Student: The target is ORF030: MPLQLKSIDYKKLEDYIENLDDYRRELKFREYEILSNHEPINPEGGRPNIVGRPTEDQVIKLNRDHLYRRLYDVVKGTEEYLSQCDEFALELFRLKYWDKPADCNTWDNIAERYHYSKTSILRWRNAQLDKLAKKIGYL

The starting nanobody, numbered sequentially along its chain, is: QLQLVESGGGLVQAGGSMRLSCAASRNLGGYYMGWHRQAPGKQRELVAKIRLEKIYYADSVKGRFTISRDNTKNTVYLQMNSLKVEDTAVYYCAAYDPLDKEYYWGQGTQVTVSS

Folding the sequences together gives this model.
């Protein structure tokens, strides 16, 4: 039986592309929480600045955390997917998800500018999001 | 059923000029359109292409060839000036759909530059 993504899944996958920077910040913050939690080195409540590569013990600690592992898969899978996108895909993603110019920031506007049917552009979009879903292990 | 129909080829003396036309059967606003050529015994090479406002020329034709596009006629043109014998080739109109990653080709038109 083939597994199919539903409309709500596609909206979530779009969110990963549109807000990747937010997910990157959450991943870094969760790493900080895990590696500095349980040791109040600064009694005034400041967060330690964690830099460099984690040690082997730190990697084990991170990999045991369910939220960290989910954020890691989302961030790294999305980055890998975007690194493999062709120029046309990135051009449309800049319009729809990142730059969002007032006259060309909906799939309707993009379809009209590029002389494609909305049906064709949405089919293409879903094909891209299917690839993203595979990269992040969404299913 | 996208169709591309070239016209304008033929025989011309070196230093002369010629204009090629390629009419598309429908509006291709988002497509790359352009010209490739294939000389005898050589591989087909890109000559010029245009998409929206971006234009590319092969180094061998820069300053001599001009590509242009008339969207009201669904036609792309290649104006070839200062022609050289080495410009002799079959010239192919091409359209590339970046959404579906599909190429479409005309049947080609012969351009022969005599010395």
């Amino acid at each position: 039986m083939p597994l199919q993504l539903k409309s709500i899944d596609y909206k979530k996958l779009e969110d990963y592309i549109e807000n990747l920077d937010d997910y990157r910040r959450e991943l870094k913050f969760r790493e900080y929480e895990i590696l500095s939690n349980h040791e109040p080195i600064n009694p005034e409540g400041g967060r330690p600045n964690i830099v460099g590569r984690p040690t082997e013990d730190q990697v084990i600690k991170l990999n045991r955390d369910h939220l960290y592992r989910r954020l890691y898969d989302v961030v790294k899978g999305t980055e890998e997917y975007l690194s493999q996108c062709d120029e046309f895909a990135l051009e449309l993603f800049r319009l729809k998800y990142w730059d969002k110019p007032a006259d060309c920031n909906t799939w309707d506007n993009i379809a009209e500018r590029y002389h494609y049917s909305k049906t064709s552009i949405l089919r293409w979009r879903n094909a891209q999001l299917d690839k993203l879903a595979k990269k992040i292990g969404y299913l | 059923q996208l169709q591309l129909v070239e016209s304008g080829g033929g025989l011309v003396q070196a230093g002369g000029s010629m204009r090629l036309s390629c009419a598309a059967s429908r509006n291709l606003g988002g497509y790359y359109m352009g010209w490739h050529r294939q000389a005898p015994g050589k591989q087909r090479e890109l000559v010029a292409k245009i998409r929206l406002e971006k234009i590319y020329y092969a180094d061998s034709v820069k300053g001599r060839f001009t590509i242009s596009r008339d969207n009201t006629k669904n036609t792309v043109y290649l104006q070839m000036n200062s022609l050289k014998v080495e410009d002799t080739a079959v010239y192919y109109c091409a359209a590339y759909d970046p959404l579906d990653k599909e190429y479409y080709w005309g049947q080609g038109t012969q351009v022969t530059v005599s010395s």

Tutor: Every structure and binding effect we discuss is inferred by computation, not observed.

Student: After K101->S in the binder's CDR3, how well does it bind?

Tutor: Probably far less well than before. K101 forms a salt bridge with target D86, which a short, neutral serine cannot make. The variant has no reliable placement on the target, so the cause is uncertain. The starting design remains the running best.

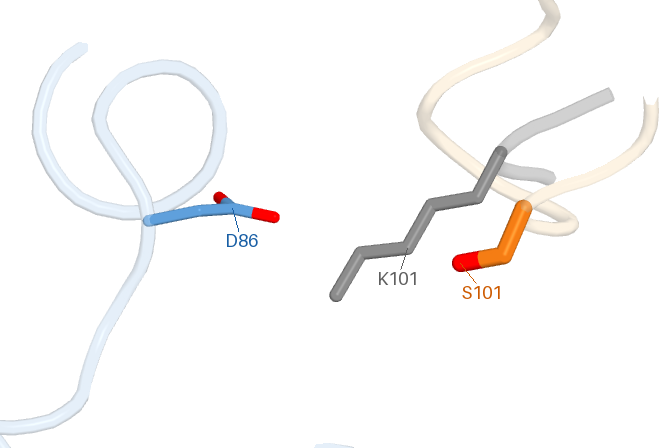
K101->S beside target D86, with the old side chain gray, the new one orange and the target blue. The close-ups each come from a single predicted structure, whose polar contacts are dashed; a bond that most other predictions lack is treated as absent in the text.

Student: How's binding affected by D97->N in CDR3?

Tutor: Very positively, in the prediction, and this becomes the running best. D97 hydrogen-bonds to and rests against target Y116, whereas N97 only grazes it. Binder R51 and the G30 backbone now hydrogen-bond to Y116, and R51 also meets target F88. Removing the charge may free Y116 for better partners. The bridge from binder K101 to D86 disappears, so that bridge seems dispensable here.

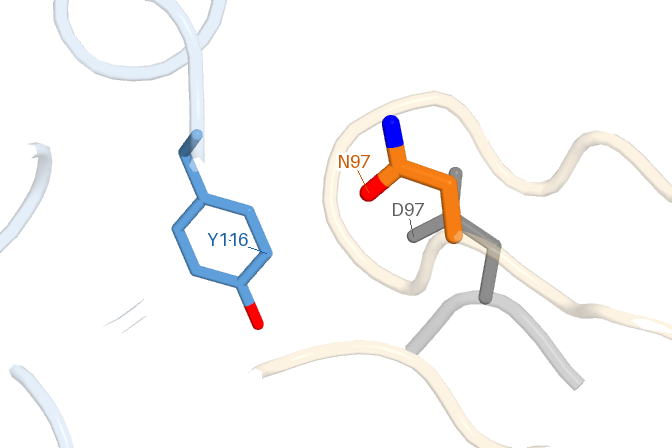
D97->N beside target Y116.

Student: Does the variant with N27->I and G29->S in CDR1 weaken or strengthen the association?

Tutor: It is predicted to strengthen it, and both mutations join the running best. I27 keeps contact with target H115 but gives up asparagine's hydrogen bond. Where G29 only brushes the target, S29 hydrogen-bonds to H115 and the backbone of target R113. Those bonds may anchor the loop, though this trial cannot divide the credit.

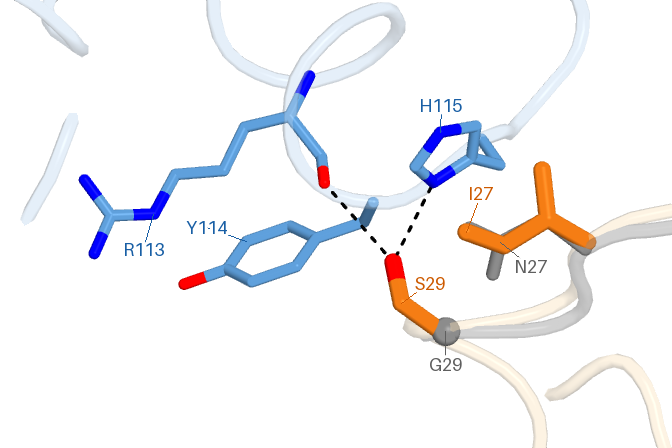
N27->I and G29->S with target R113, Y114 and H115.

Student: Tell me what R51->M in CDR2 does to affinity.

Tutor: It lowers predicted affinity sharply, so R51 stays. Arginine lies against target F88, forms a salt bridge with E91 and hydrogen-bonds to Y116. Methionine does none of this and touches target E87 instead. Binder Y32 and L52 pick up F88, while binder S29 loses its bond to R113 and Y31 comes off Y116. The site appears to need arginine's charged, hydrogen-bonding tip as well as its length.

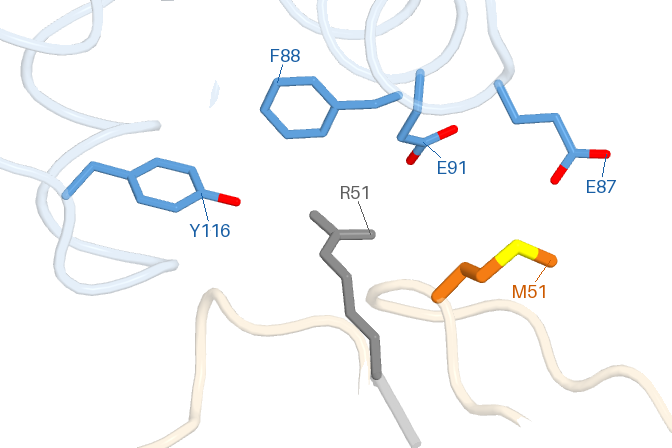
R51->M with target E87, F88, E91 and Y116.

Student: After Y31->W in CDR1, how well does the nanobody bind?

Tutor: Probably about as well as before. Either ring sits against target Y116. Tryptophan adds a hydrogen bond to the backbone of target H115 without evident benefit, suggesting that the aromatic contact is what counts. The running best keeps Y31.

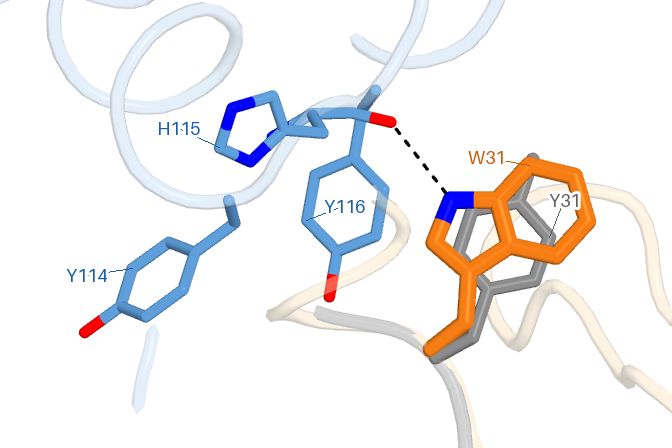
Y31->W with target Y114, H115 and Y116.

Student: How's binding affected by G30->T in CDR1 together with L99->S in CDR3?

Tutor: Very negatively, by the prediction, and neither is kept. In the running best, the G30 backbone hydrogen-bonds to target Y116 and the Y114 backbone, while L99 nestles among target F88, Y116, S120, I121 and W124. The variant has no dependable bound arrangement. Serine would probably leave that largely hydrophobic pocket unfilled, and threonine may crowd the backbone pairing. Either or both could be responsible.

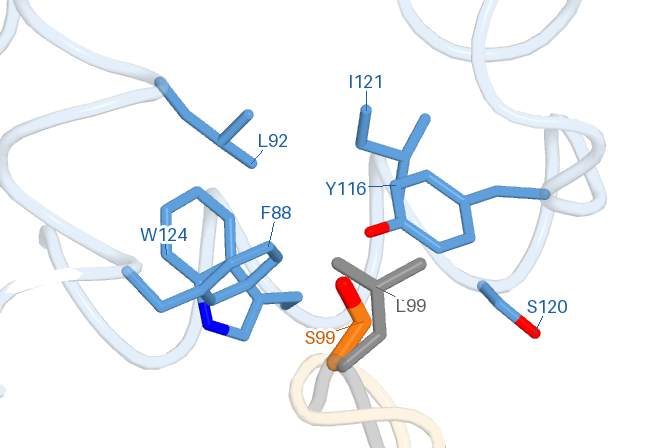
L99->S, laid onto the earlier design's pose, with target F88, L92, Y116, S120, I121 and W124.

Student: Does pairing the reversions S29->G and N97->D weaken or strengthen the association?

Tutor: It greatly weakens the modelled association, so the running best stands. G29 lacks serine's bonds to target R113 and H115. D97 reclaims target Y116, while binder G30 and R51 lose their bonds to it and R51 leaves target F88. This supports the idea that aspartate competes for Y116, although the two losses are not separated here.

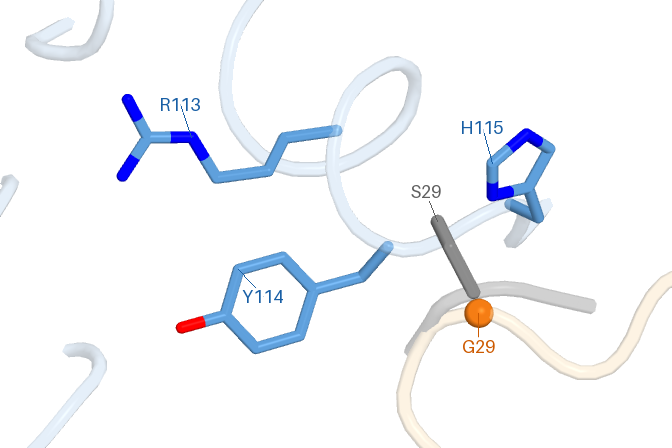
S29->G with target R113, Y114 and H115.

Student: Tell me what S29->G with L52->K in CDR2 does to affinity.

Tutor: It lowers computed affinity substantially, and both are dropped. L52 leans on target Y114, whereas K52 hydrogen-bonds to it and forms a salt bridge with target E91. But serine's bonds vanish, and binder N97 engages target Y116 as G30 and R51 lose their bonds to it. R51 also leaves target F88. An attractive new salt bridge apparently cannot offset these combined losses.

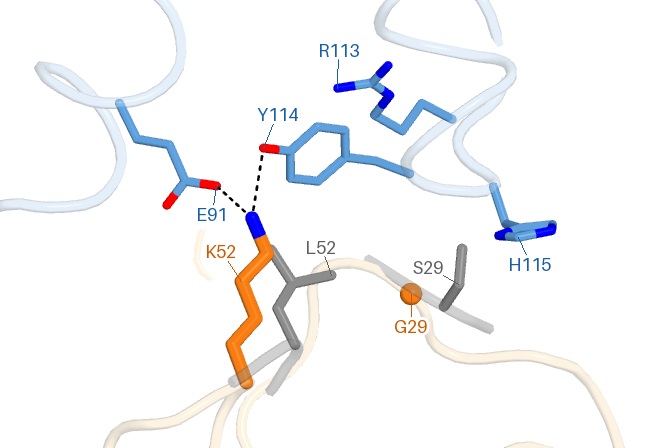
S29->G and L52->K with target E91, R113, Y114 and H115.

Student: After G30->L alone, how well does the nanobody bind?

Tutor: Probably much less well, so G30 stays. Leucine contacts target E91, Y114 and Y116 and keeps the backbone bond to Y116, but glycine's backbone pairing with Y114 is lost. The binder shifts: its S29 loses the bonds to target R113 and H115, its I27 moves from H115 to R113, and its R26 takes up H115. There seems to be no room for this side chain in the original arrangement.

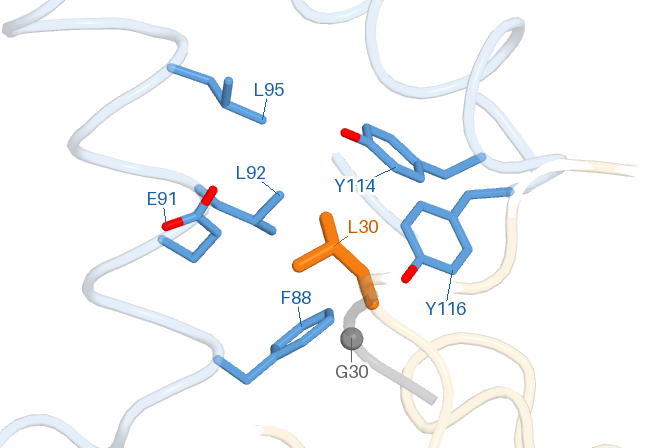
G30->L, with the old binder laid onto the new pose, beside target F88, E91, L92, L95, Y114 and Y116.

Student: How's binding affected by L28->F in CDR1 and L99->F in CDR3?

Tutor: The expected effect is strongly negative, and both leucines stay. L28 skims target Y114 and H115, while F28 makes no lasting contact. F99 keeps leucine's pocket partners and adds target L92, yet binder S29 loses its bond to target R113. The larger rings might strain the pocket or reshape CDR1, but the contacts do not clearly explain so large a drop.

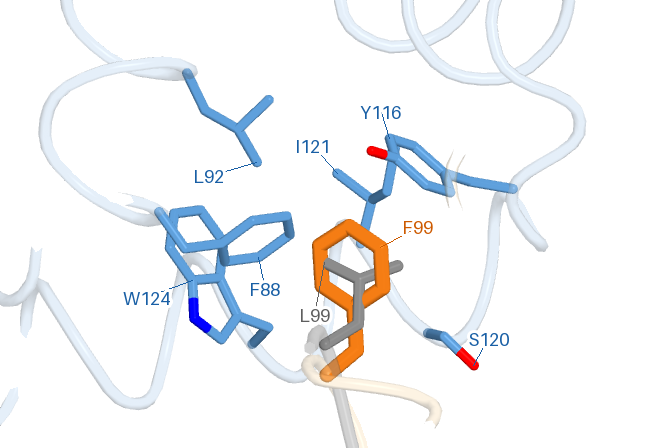
L99->F with target F88, L92, Y116, S120, I121 and W124.

Student: Does the variant with I27->N and S29->Y weaken or strengthen the association?

Tutor: It strengthens it in the prediction and becomes the running best. N27 regains the hydrogen bond to target H115 that isoleucine lacks. Y29 trades serine's hydrogen bonds for a ring lying against target R113 and Y114, while binder L52 eases off Y114. This design differs from the earlier D97->N design only by tyrosine in place of G29, so the successive gains suggest that covering this surface helps.

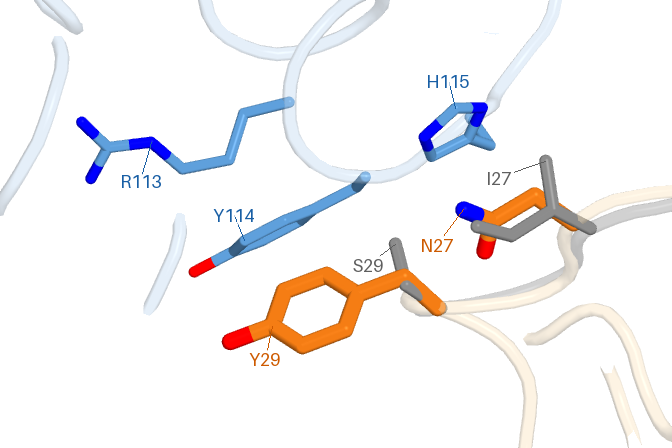
I27->N and S29->Y with target R113, Y114 and H115.

Student: Tell me what N27->Q with L52->E does to affinity.

Tutor: It lowers modelled affinity a great deal, and neither is carried forward. Q27 still touches target H115 but loses the hydrogen bond. L52 has only glancing contact with target E91 and Y114. E52 presses against Y114 and hydrogen-bonds to it, but brings negative charge close to E91, and the binder shifts. Repulsion is a plausible cause, though the mutation at 27 may contribute.

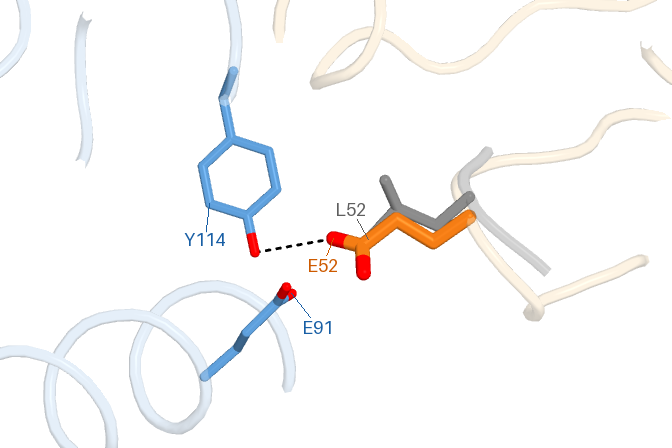
L52->E with target E91 and Y114.

Student: After Y29->E and Y31->W, how well does the nanobody bind?

Tutor: Probably far less well, leaving the running best unchanged. E29 hardly reaches target R113, Y114 and H115, giving up tyrosine's snug fit without forming a salt bridge to R113. W31 keeps the contact with target Y116 and again bonds to the H115 backbone, and binder L52 returns to Y114. Since Y31->W alone makes little difference in the earlier design, position 29 is the likelier cause.

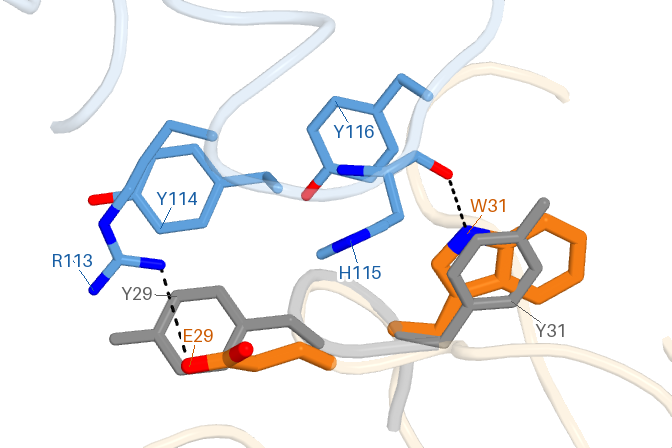
Y29->E and Y31->W with target R113, Y114, H115 and Y116.

Student: How's binding affected by I55->T in CDR2?

Tutor: It isn't, really, according to the prediction. Neither residue makes sustained contact with the target, which probably explains the indifference. The running best keeps I55.

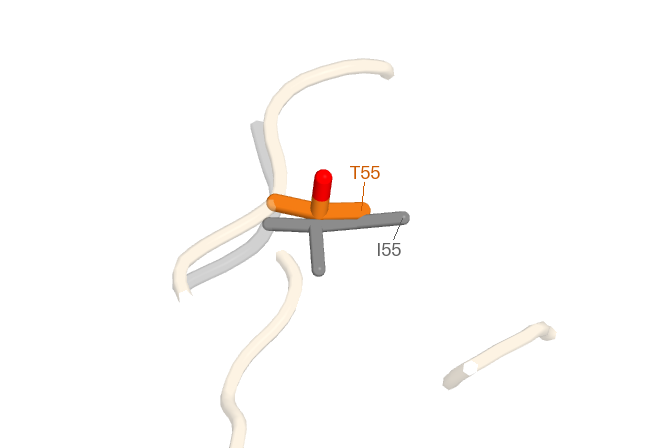
I55->T, with no target residue close enough to be drawn.

Student: Does the variant with Y29->R and Y31->W weaken or strengthen the association?

Tutor: It is predicted to weaken it, so both tyrosines stay. R29 preserves contact with target Y114 but puts positive charge beside target R113, where tyrosine fits without a charge. Binder W31 and L52 behave as they do in the E29 variant. A neutral ring appears to suit this patch better than either charge.

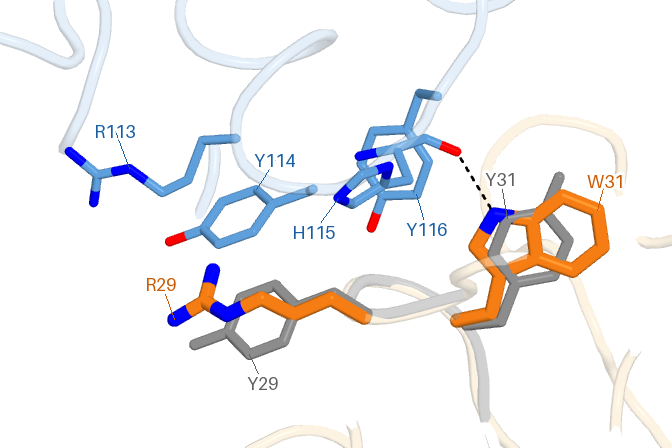
Y29->R and Y31->W with target R113, Y114, H115 and Y116.

Student: Tell me what P98->T in CDR3 does to affinity.

Tutor: It lowers predicted affinity, so P98 stays. Both residues sit against target F88, and binder D100 even gains a hydrogen bond to target S120. The contacts do not explain the decline, though proline's rigidity may help position neighbouring L99.

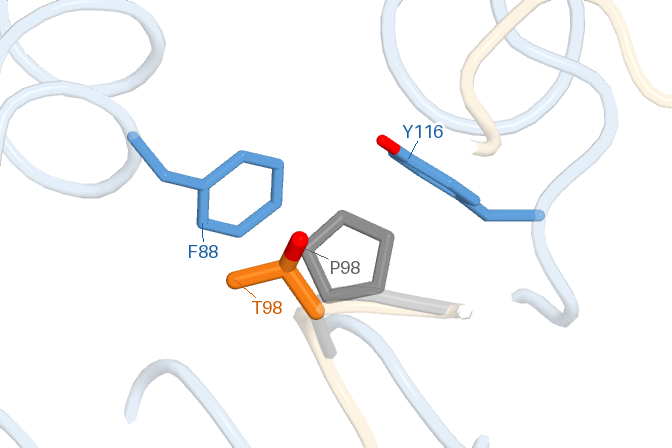
P98->T with target F88 and Y116.

Student: Which design is best overall?

Tutor: The one carrying G29->Y and D97->N. It is predicted to bind far better than the start, with a confidently modelled interface: QLQLVESGGGLVQAGGSMRLSCAASRNLYGYYMGWHRQAPGKQRELVAKIRLEKIYYADSVKGRFTISRDNTKNTVYLQMNSLKVEDTAVYYCAAYNPLDKEYYWGQGTQVTVSS

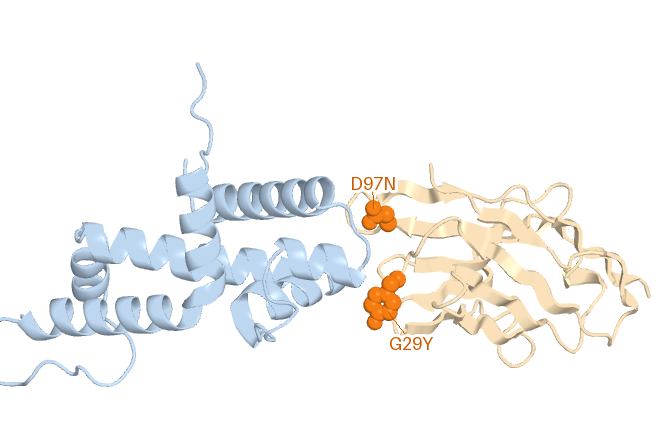
The whole final complex, target pale blue and binder pale orange, with the side chains that differ from the start as orange spheres.

Student: What does this target want from a binder?

Tutor: The predictions favor a CDR1 that follows target R113 to Y116. That means a hydrogen-bonding asparagine at binder position 27, a neutral aromatic at 29, glycine at 30 for backbone pairing, and an aromatic at 31. In CDR2, arginine at 51 ties together target F88, E91 and Y116. Binder K54 also bridges to target E87, though no trial tests it. In CDR3, they favor neutral asparagine at 97, proline at 98, and leucine at 99 in the pocket around target F88 and W124.

They disfavor bulk at binder position 30, aspartate at 97, methionine at 51 and, in the starting design, serine at 101. The paired mutations also caution against either charge at 29, an acid near target E91, and much smaller or larger residues at 99. Extra contacts bring no predicted gain when they come at the expense of the network around target Y116.